# Mutating a nanobody against a Roadblock/LAMTOR2 domain protein

The target was a Roadblock/LAMTOR2 domain-containing protein from Eubacteriales, and the binder was a nanobody (VHH).

Target sequence: MIVSEEMKSVIKLITELDGYKCHGLVNYKKGVSALNEDSNPTDQSNFFPQQCTSIINTLFSSLKNLNGGTPNKLIVESSNMTMLIAIVNDTYFCGIGLEPNIDYQKASLALETLRKAIKLQY

Starting nanobody: QVKLEESGGGSVQAGGSLRLSCAASGHIEDPFIMGWFRQVPGKEREGVARILLDFDITWYADSVRDRFTISQDNAKNTVYLQMNSLKLEDTAIYYCTLFGTSSSSSGRAYRVWGQGTQVTVSS

Predicted starting complex, target first:
């Protein structure tokens, strides 16, 4: 994936969030990080693309069986992290990993902004 | 249906200052980024400055960092570009741009361009 200047601006904001641990942009058709396809290998994203892709694909199947439409957002609060995931389209999702038990309102807004910036191109 | 109106361009001597304004009007849907690009004839448009409207967070191209400042009006939908210590290489057509999302159920993103305003820096 080619990363636009708009996406870079939002990713910088994300990496500066309180409690920031990681971020990712994932091609869940392939189960791989989209940020590393044409990017510099020093990119610090590490959002576990295969594991998150498996979760997302299960959500698509489950909602289809329930006539619940398609998944849009996922929030997972665990003992050691909070994960925020936004579905961009039928190919990509983006996400932020945070320390547990923090207010993630700003992170949710930043993730939504990243989703919007991705939609300008994809 | 969204219109961007730039103003404040013109001619100035090197070392001088100009302030560009861009007002958005019409039916504006969920704007999230506004900014400025510039184009020198025969070259591609390049990003100059952007502001993430909801966060009031700014980005600048390296060539203008510390000389240009982007800001927004709390009355909304207007951004400014304060250009200080202008150089000959800042001569270009400056375009305002706005990014928003459609009110459709898909929430598709859209981009609007202004008509551009000429900035000319002379020695």
């Amino acid at each position: 994936m080619i990363v636009s200047e708009e996406m870079k601006s939002v990713i910088k904001l994300i990496t500066e969030l309180d409690g920031y641990k990681c971020h990712g942009l994932v091609n869940y058709k392939k189960g791989v990080s989209a940020l590393n396809e044409d990017s510099n290998p020093t990119d610090q994203s590490n959002f576990f693309p295969q594991q998150c892709t498996s979760i997302i694909n299960t959500l698509f199947s489950s909602l289809k069986n329930l006539n619940g439409g398609t998944p849009n957002k996922l929030i997972v609060e665990s003992s050691n992290m909070t994960m925020l995931i936004a579905i961009v389209n039928d190919t990509y999702f983006c996400g932020i990993g945070l320390e547990p038990n923090i207010d993630y309102q700003k992170a949710s807004l930043a993730l939504e902004t990243l989703r919007k910036a991705i939609k300008l191109q994809y | 249906q969204v219109k961007l109106e730039e103003s404040g361009g013109g001619s100035v001597q090197a070392g001088g200052s100009l302030r560009l304004s861009c007002a958005a009007s019409g039916h504006i849907e969920d704007p999230f980024i506004m900014g400025w690009f510039r184009q020198v004839p025969g070259k591609e448009r390049e990003g100059v400055a952007r502001i993430l409207l909801d966060f009031d967070i700014t980005w600048y191209a390296d060539s203008v960092r510390d000389r240009f400042t982007i800001s927004q009006d709390n009355a909304k939908n207007t951004v400014y570009l304060q250009m200080n210590s202008l150089k000959l290489e800042d001569t270009a057509i400056y375009y305002c741009t706005l990014f928003g999302t459609s009110s459709s159920s898909s929430g598709r993103a859209y981009r609007v361009w202004g008509q551009g305003t000429q900035v000319t820096v002379s020695s």

The site was largely helical, with acidic Glu5 and Glu6, basic Lys106, Lys116 and Lys119, and nonpolar Val10, Leu13, Leu109, Ala110, Ala117 and Leu120. All three nanobody binding loops, CDR1, CDR2 and CDR3, reached it. Numbering here is sequential along each chain and follows no antibody scheme.

All structures and mutation effects came from computational prediction, and none was measured. Each variant was made from, and compared with, the best design up to that point, called the parent sequence.

## 1. G107S

G107S made the modelled interaction weaker. Binder Gly107, in CDR3, had only grazed target Lys119, and the serine variant could not be placed on the target with confidence. So slight a contact does not explain the loss, though the loop may have needed glycine's small size or backbone freedom.

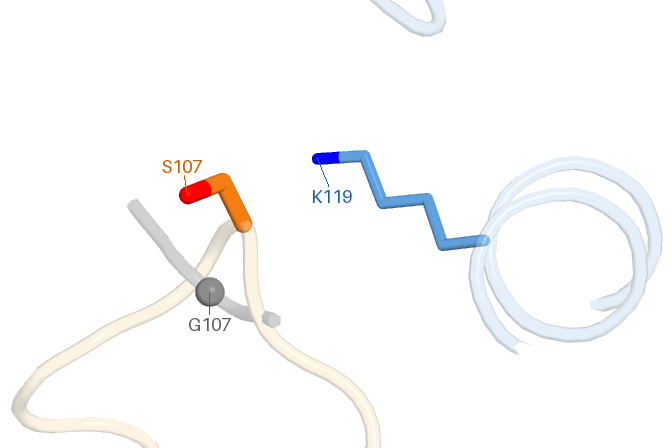
G107S beside target Lys119, with the old residue in gray, the new one in orange and the target in blue. Throughout, dashed lines are the polar contacts of just the one model drawn; only those that persist from model to model count as bonds in the text.

## 2. Y110K

With Y110K, the modelled interaction weakened. Binder Tyr110 in CDR3 had lightly touched target Leu120, and the variant had no reliable pose. A charged lysine may be a poorer neighbour for leucine, or the aromatic ring may have supported the loop itself. The starting design remained the parent sequence.

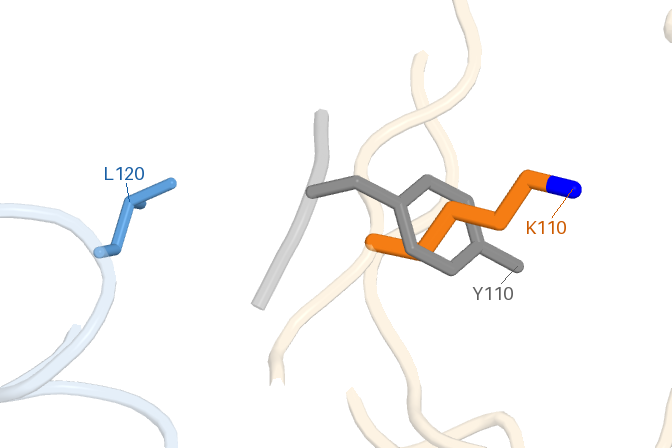
Y110K shown with target Leu120.

## 3. T101I+S105T+A109S+R111L

T101I+S105T+A109S+R111L strengthened the modelled interaction and became the parent sequence. All four mutations lay in CDR3. Binder Thr101 had rested against target Lys116, whereas the more hydrophobic Ile101 also reached Lys119 and Leu120. Binder Thr105 found a new contact with target Ile87. Binder Ser109 lost alanine's packing against target Lys119 and Leu120, and binder Leu111 lost arginine's faint contacts with target Glu6 and Leu120.

The pose also shifted. Binder Leu52 and Phe55 now lay against target Thr113, to which binder Asp54 formed a hydrogen bond. Binder Arg50, Ile57 and Phe99 stopped packing against target Glu5, Leu13 and Glu6, respectively. No single mutation could be credited with the gain.

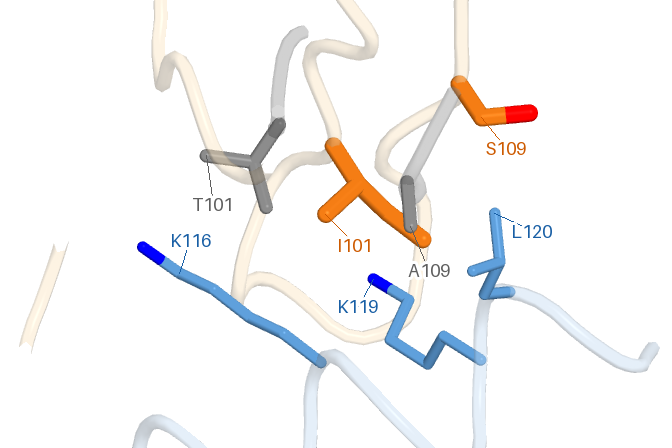
T101I and A109S with target Lys116, Lys119 and Leu120.

## 4. F32W

F32W left the modelled interaction much weaker. In CDR1, binder Phe32 had lain against target Lys116 and Ala117, where lysine's carbon chain and alanine's methyl group offer a surface suited to a ring. The variant had no dependable pose. Tryptophan is also aromatic, so its greater bulk or different shape was a plausible cause.

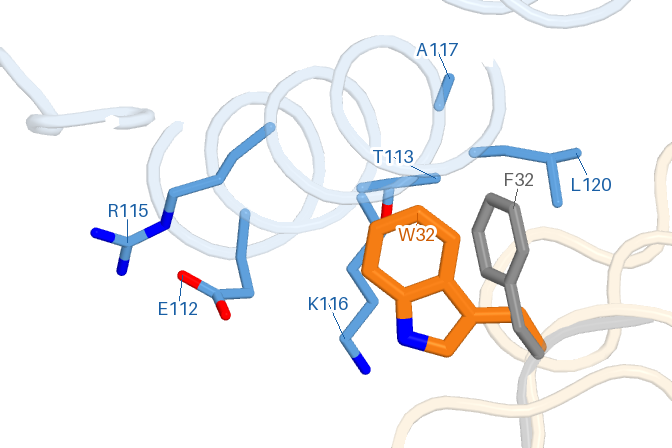
F32W laid onto the parent's pose, with target residues including Thr113, Lys116, Ala117 and Leu120.

## 5. I57V

The modelled interaction became far weaker with I57V. Binder Ile57 in CDR2 had packed against target Ser9, and the valine variant's placement was uncertain. Valine keeps the branching and nonpolar character but is one carbon smaller, which suggests that reach mattered, although that contact hardly accounts for so large a loss.

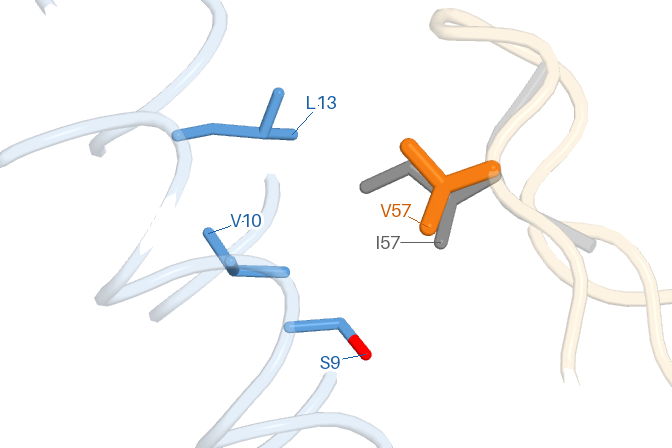
I57V with target Ser9, Val10 and Leu13.

## 6. D54H

D54H weakened the modelled interaction sharply. Binder Asp54 in CDR2 had formed a hydrogen bond with target Thr113, and no trustworthy pose emerged with histidine. A compact carboxylate readily accepts a hydrogen bond from a hydroxyl, and a larger, mostly neutral ring may have been unable to match its geometry or its attraction to nearby target lysines.

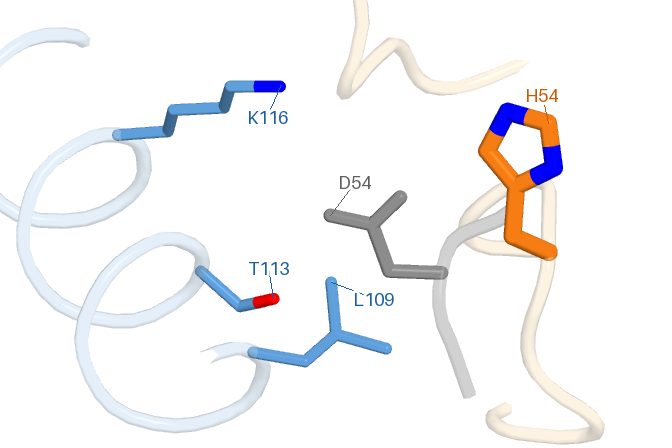
D54H laid onto the parent's pose, with target Leu109, Thr113 and Lys116.

## 7. W59S+S103Q

W59S+S103Q gave a much weaker modelled interaction. Binder Trp59 in CDR2 had covered target Glu5, Glu6 and Ser9, hydrogen bonding to the last. Binder Ser103 in CDR3 had made a hydrogen bond to target Glu112 and a backbone hydrogen bond with target Arg115. The variant could not be positioned reliably. Losing the broad ring, lengthening the small polar side chain, or both could have been responsible.

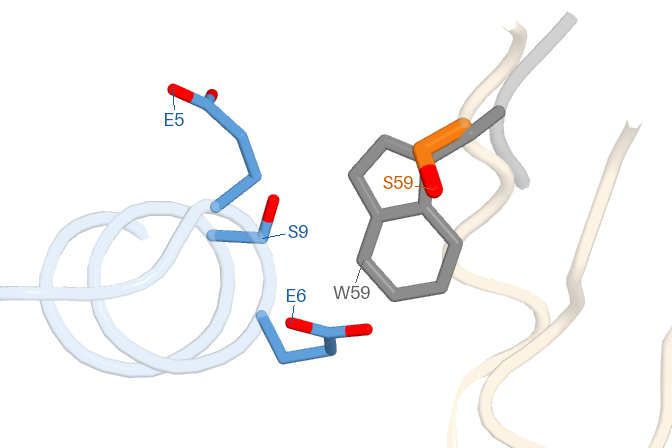
W59S with target Glu5, Glu6 and Ser9.

## 8. L52Y+F99Y+S102Y+S104N

After L52Y+F99Y+S102Y+S104N, the modelled interaction was far weaker. Binder Leu52 in CDR2 had contacted target Thr113, and binder Phe99 in CDR3 had met target Leu120. Binder Ser102 and Ser104 had made backbone hydrogen bonds with target Lys119. Every replacement was larger, so crowding is plausible, but the variant had no clear pose and the four effects could not be separated.

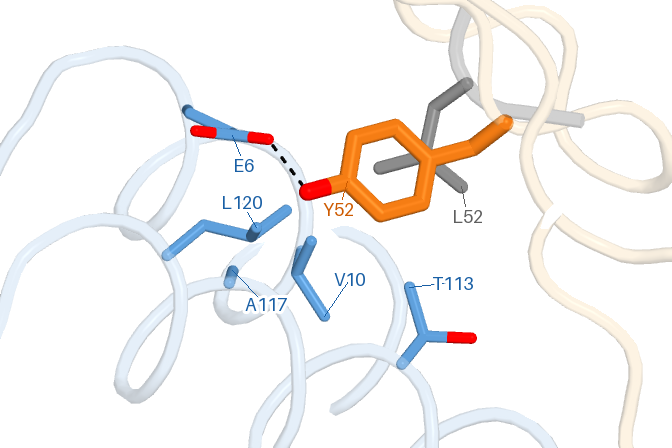
L52Y with target Glu6, Val10, Thr113, Ala117 and Leu120.

## 9. G107A

G107A made the modelled interaction much weaker. Binder Gly107 had still only brushed target Lys119, yet adding a methyl group left no convincing pose. Together with the serine result, this suggested that CDR3 needed a backbone conformation or a close fit that glycine permits more easily than other residues.

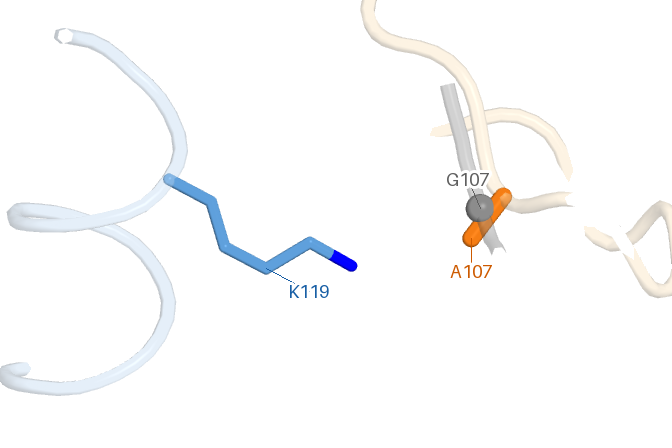
G107A laid onto the parent's pose, beside target Lys119.

## 10. F32D+I101M

F32D+I101M greatly weakened the modelled interaction. Binder Phe32 had packed against target Lys116 and Ala117, and binder Ile101 against target Lys116, Lys119 and Leu120. The variant's placement was unresolved. Aspartate could in principle pair with a lysine, but it lacks the ring's nonpolar surface, while methionine is more flexible than isoleucine. Either mutation could have contributed.

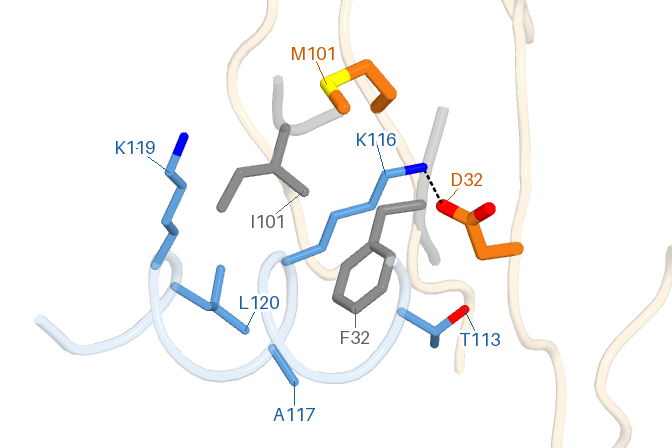
F32D and I101M with target Thr113, Lys116, Ala117, Lys119 and Leu120.

## 11. G100A+R108P

With G100A+R108P, the modelled interaction grew stronger, and both mutations were carried forward. Neither CDR3 position had a steady target contact before or after, so contacts do not explain the gain. Replacing glycine and introducing proline both restrict backbone motion, and one or both may have favored a loop shape suited to the site.

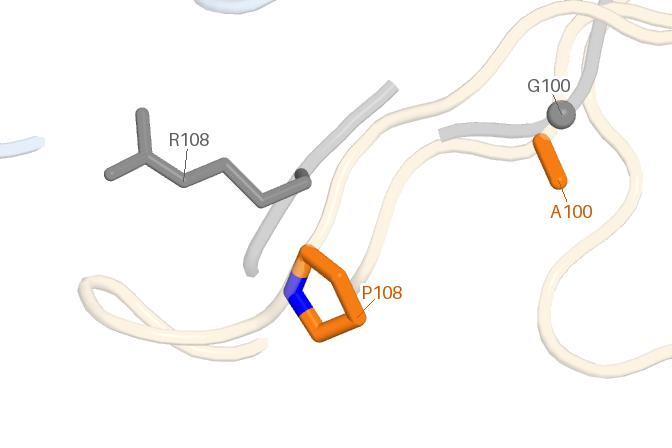
G100A and R108P, with no target residue near enough to be drawn.

## 12. F32D+F55L

F32D+F55L produced a far weaker modelled interaction. Binder Phe55 in CDR2 had nestled among target Leu13, Lys106, Leu109, Ala110 and Thr113, while binder Phe32 lay against target Lys116 and Ala117. No reliable pose remained. Leucine may have covered that largely nonpolar patch less well, but F32D had already appeared in a much weaker variant, so the cost of F55L itself was unknown.

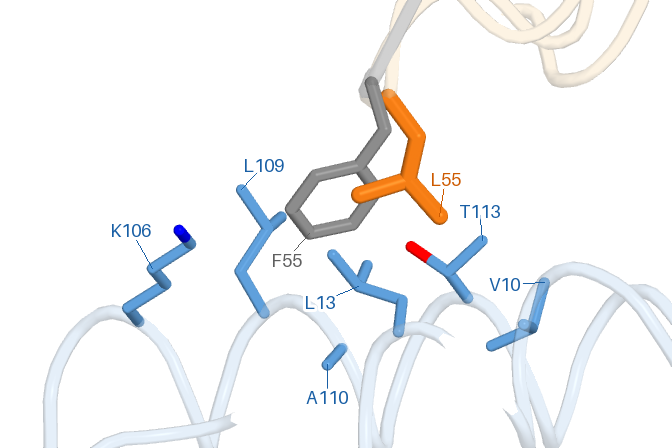
F55L laid onto the parent's pose, with target residues including Leu13, Lys106, Leu109 and Ala110.

## 13. S103Y+S109E

The modelled interaction was much weaker with S103Y+S109E. In CDR3, binder Ser103 had hydrogen bonded with target Glu112 and Arg115, and binder Ser109 had just reached target Lys119. The variant could not be confidently placed, despite the prospect of a glutamate pairing with that lysine. One or both positions may have lacked room for a larger side chain.

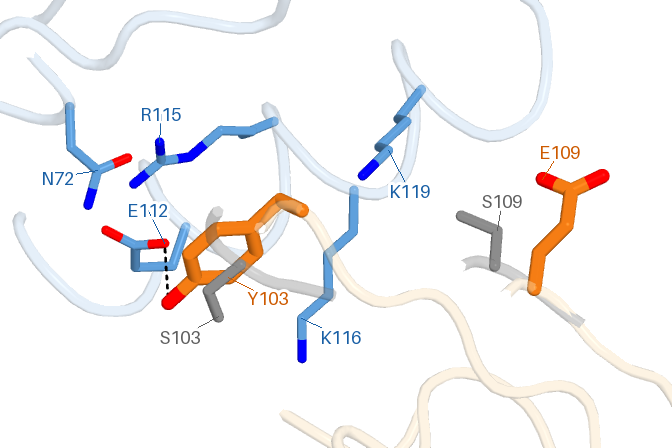
S103Y and S109E with target Asn72, Glu112, Arg115, Lys116 and Lys119.

## 14. I101S

I101S made the modelled interaction stronger and gave the new parent sequence. Binder Ile101 had contacted target Lys116, Lys119 and Leu120, whereas serine kept only Lys116. As the pose shifted, binder Asp30 gained a salt bridge with target Lys116, binder Phe32 reached target Leu120, and binder Leu52 met target Val10. Binder Leu52 and Phe55 left target Thr113, and binder Ile57 left target Ser9.

The smaller residue may have let its neighbours settle more favorably, even as it gave up packing of its own. Isoleucine's arrival in an improved variant had evidently not made it the best choice there.

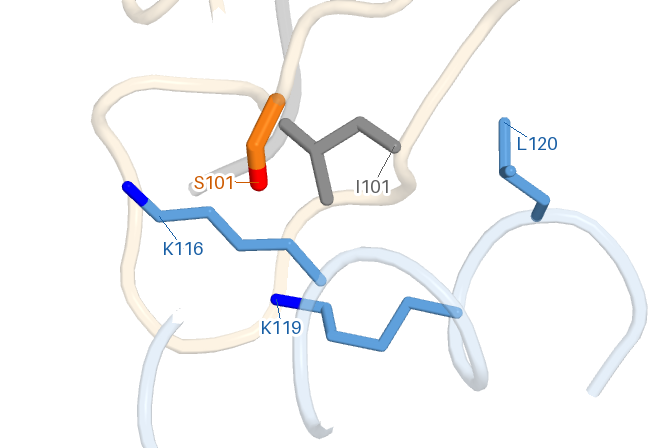
I101S with target Lys116, Lys119 and Leu120.

## 15. R50H+L52T+F55E+S106Y

R50H+L52T+F55E+S106Y weakened the modelled interaction severely. In CDR2, binder Arg50 had packed against target Glu5, formed a salt bridge with Glu6 and hydrogen bonded to Ser9. Binder Leu52 had met target Val10, and binder Phe55 had covered the patch around target Leu13 and Leu109. Binder Ser106 in CDR3 had only skimmed target Lys119.

The variant had no dependable pose. Losing arginine's charge and reach, or presenting polar groups to nonpolar surfaces, could explain this, though no mutation was isolated.

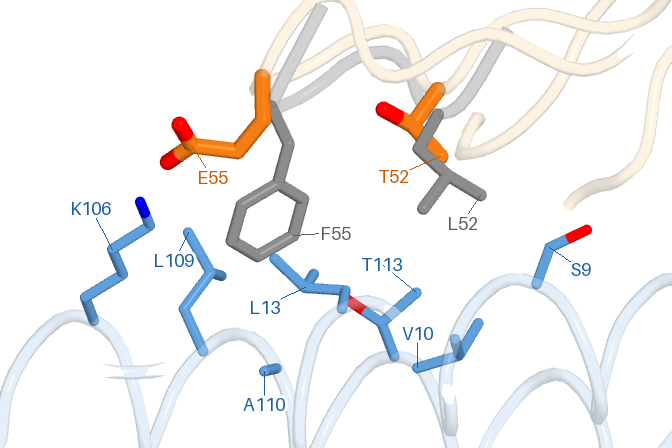
F55E and L52T laid onto the parent's pose, with target residues including Val10, Leu13, Leu109 and Ala110.

## 16. D30A+F32L+S104L+Y110V

With D30A+F32L+S104L+Y110V, the modelled interaction became far weaker. Binder Asp30 had paired with target Lys116, and binder Phe32 had spanned target Thr113, Lys116, Ala117 and Leu120. Binder Ser104 and Tyr110 had made glancing contact with target Lys119 and Leu120, respectively. No clear pose emerged. The lost charge and ring in CDR1 were plausible causes, but the CDR3 mutations could also have mattered.

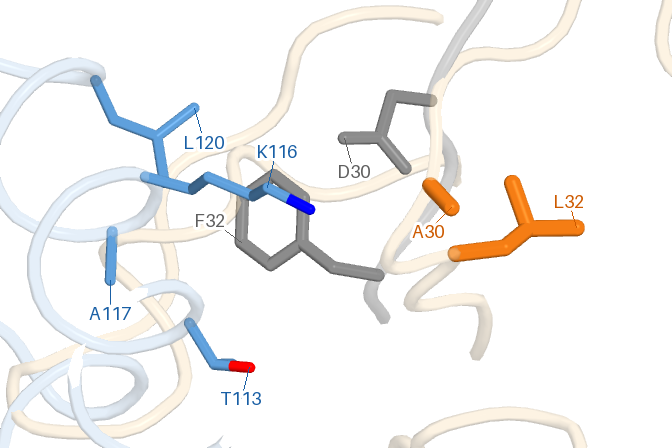
F32L and D30A laid onto the parent's pose, with target Thr113, Lys116, Ala117 and Leu120.

## 17. S109A

S109A, a return to the starting residue, weakened the modelled interaction. In the parent sequence, binder Ser109 now hydrogen bonded to the backbone of target Lys116, shared a backbone-to-backbone hydrogen bond with target Lys119, and packed against Lys119 and Leu120. Alanine kept the packing but lost both bonds, while binder Thr105 gained contact with target Asn72. The serine hydroxyl probably helped hold CDR3 where its backbone could bond too.

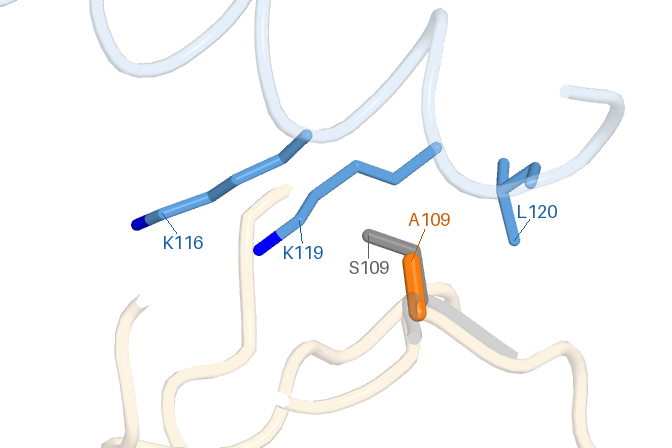
S109A with target Lys116, Lys119 and Leu120.

## 18. F32L+S101G+S104Q+G107R

F32L+S101G+S104Q+G107R left the modelled interaction much weaker. Binder Phe32 had covered target Thr113, Lys116, Ala117 and Leu120, and binder Ser101 had leaned on target Lys116. Binder Ser104 had grazed target Lys119, with which binder Gly107 made a backbone hydrogen bond. The variant could not be placed reliably. Earlier single mutations pointed to binder positions 32 and 107 as sensitive, but the cause here remained unassigned.

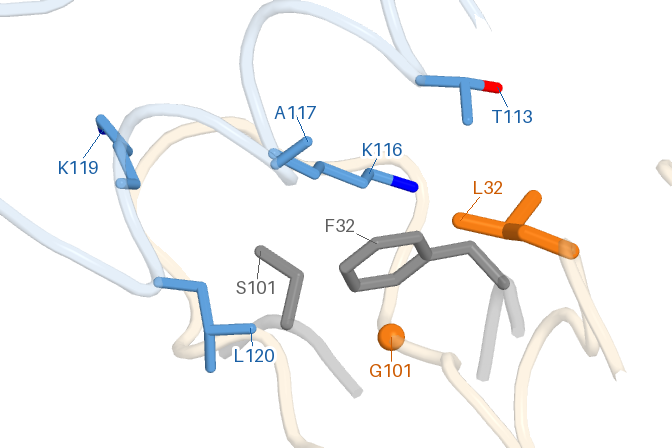
F32L and S101G with target Thr113, Lys116, Ala117, Lys119 and Leu120.

## The final design and what the target wants

Variant 14 was the best design, differing from the start by G100A+T101S+S105T+R108P+A109S+R111L. Its modelled interaction was much stronger than the starting nanobody's, and its interface was predicted with moderate confidence.

Final nanobody: QVKLEESGGGSVQAGGSLRLSCAASGHIEDPFIMGWFRQVPGKEREGVARILLDFDITWYADSVRDRFTISQDNAKNTVYLQMNSLKLEDTAIYYCTLFASSSSTSGPSYLVWGQGTQVTVSS

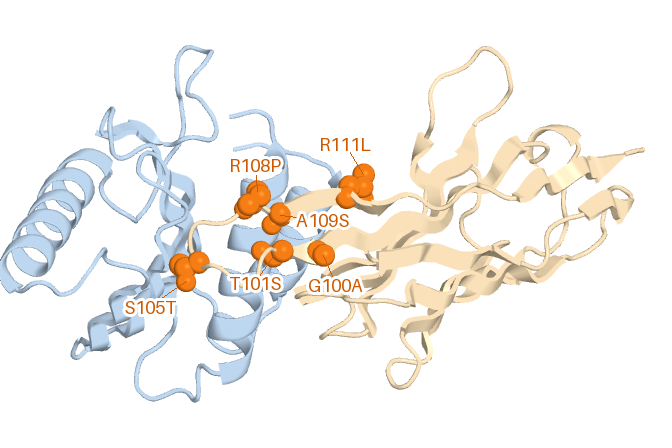
The whole final complex, with the target in pale blue, the binder in pale orange and side chains that differ from the start as orange spheres.

The predictions favored a well-fitted nonpolar core: binder Phe32 against target Lys116, Ala117 and Leu120, and binder Phe55 on the patch around target Leu13, Leu109 and Ala110. Binder Leu52, Ile57 and Phe99 added packing against target Val10, Leu13 and Leu120, respectively. Complementary charges flanked this core, with binder Asp30 facing target Lys116 and binder Arg50 facing target Glu6. Of these binder residues, only Phe32 and Ile57 were tested singly.

In CDR3, the predictions favored small residues beside target Lys116 and Lys119: serine over isoleucine at binder position 101, glycine at 107, and a hydrogen-bonding serine at 109. Binder Thr105 added a backbone hydrogen bond with target Lys119, and binder Ala100 and Pro108 were favored as a pair without steady target contacts.

The predictions argued against enlarging binder Phe32 to tryptophan, shortening Ile57, replacing Asp54 with histidine or Tyr110 with lysine, and giving Gly107 a side chain. Combinations that removed the binder's rings at 32, 55 or 59, or enlarged its serines at 102 to 104, were also strongly disfavored.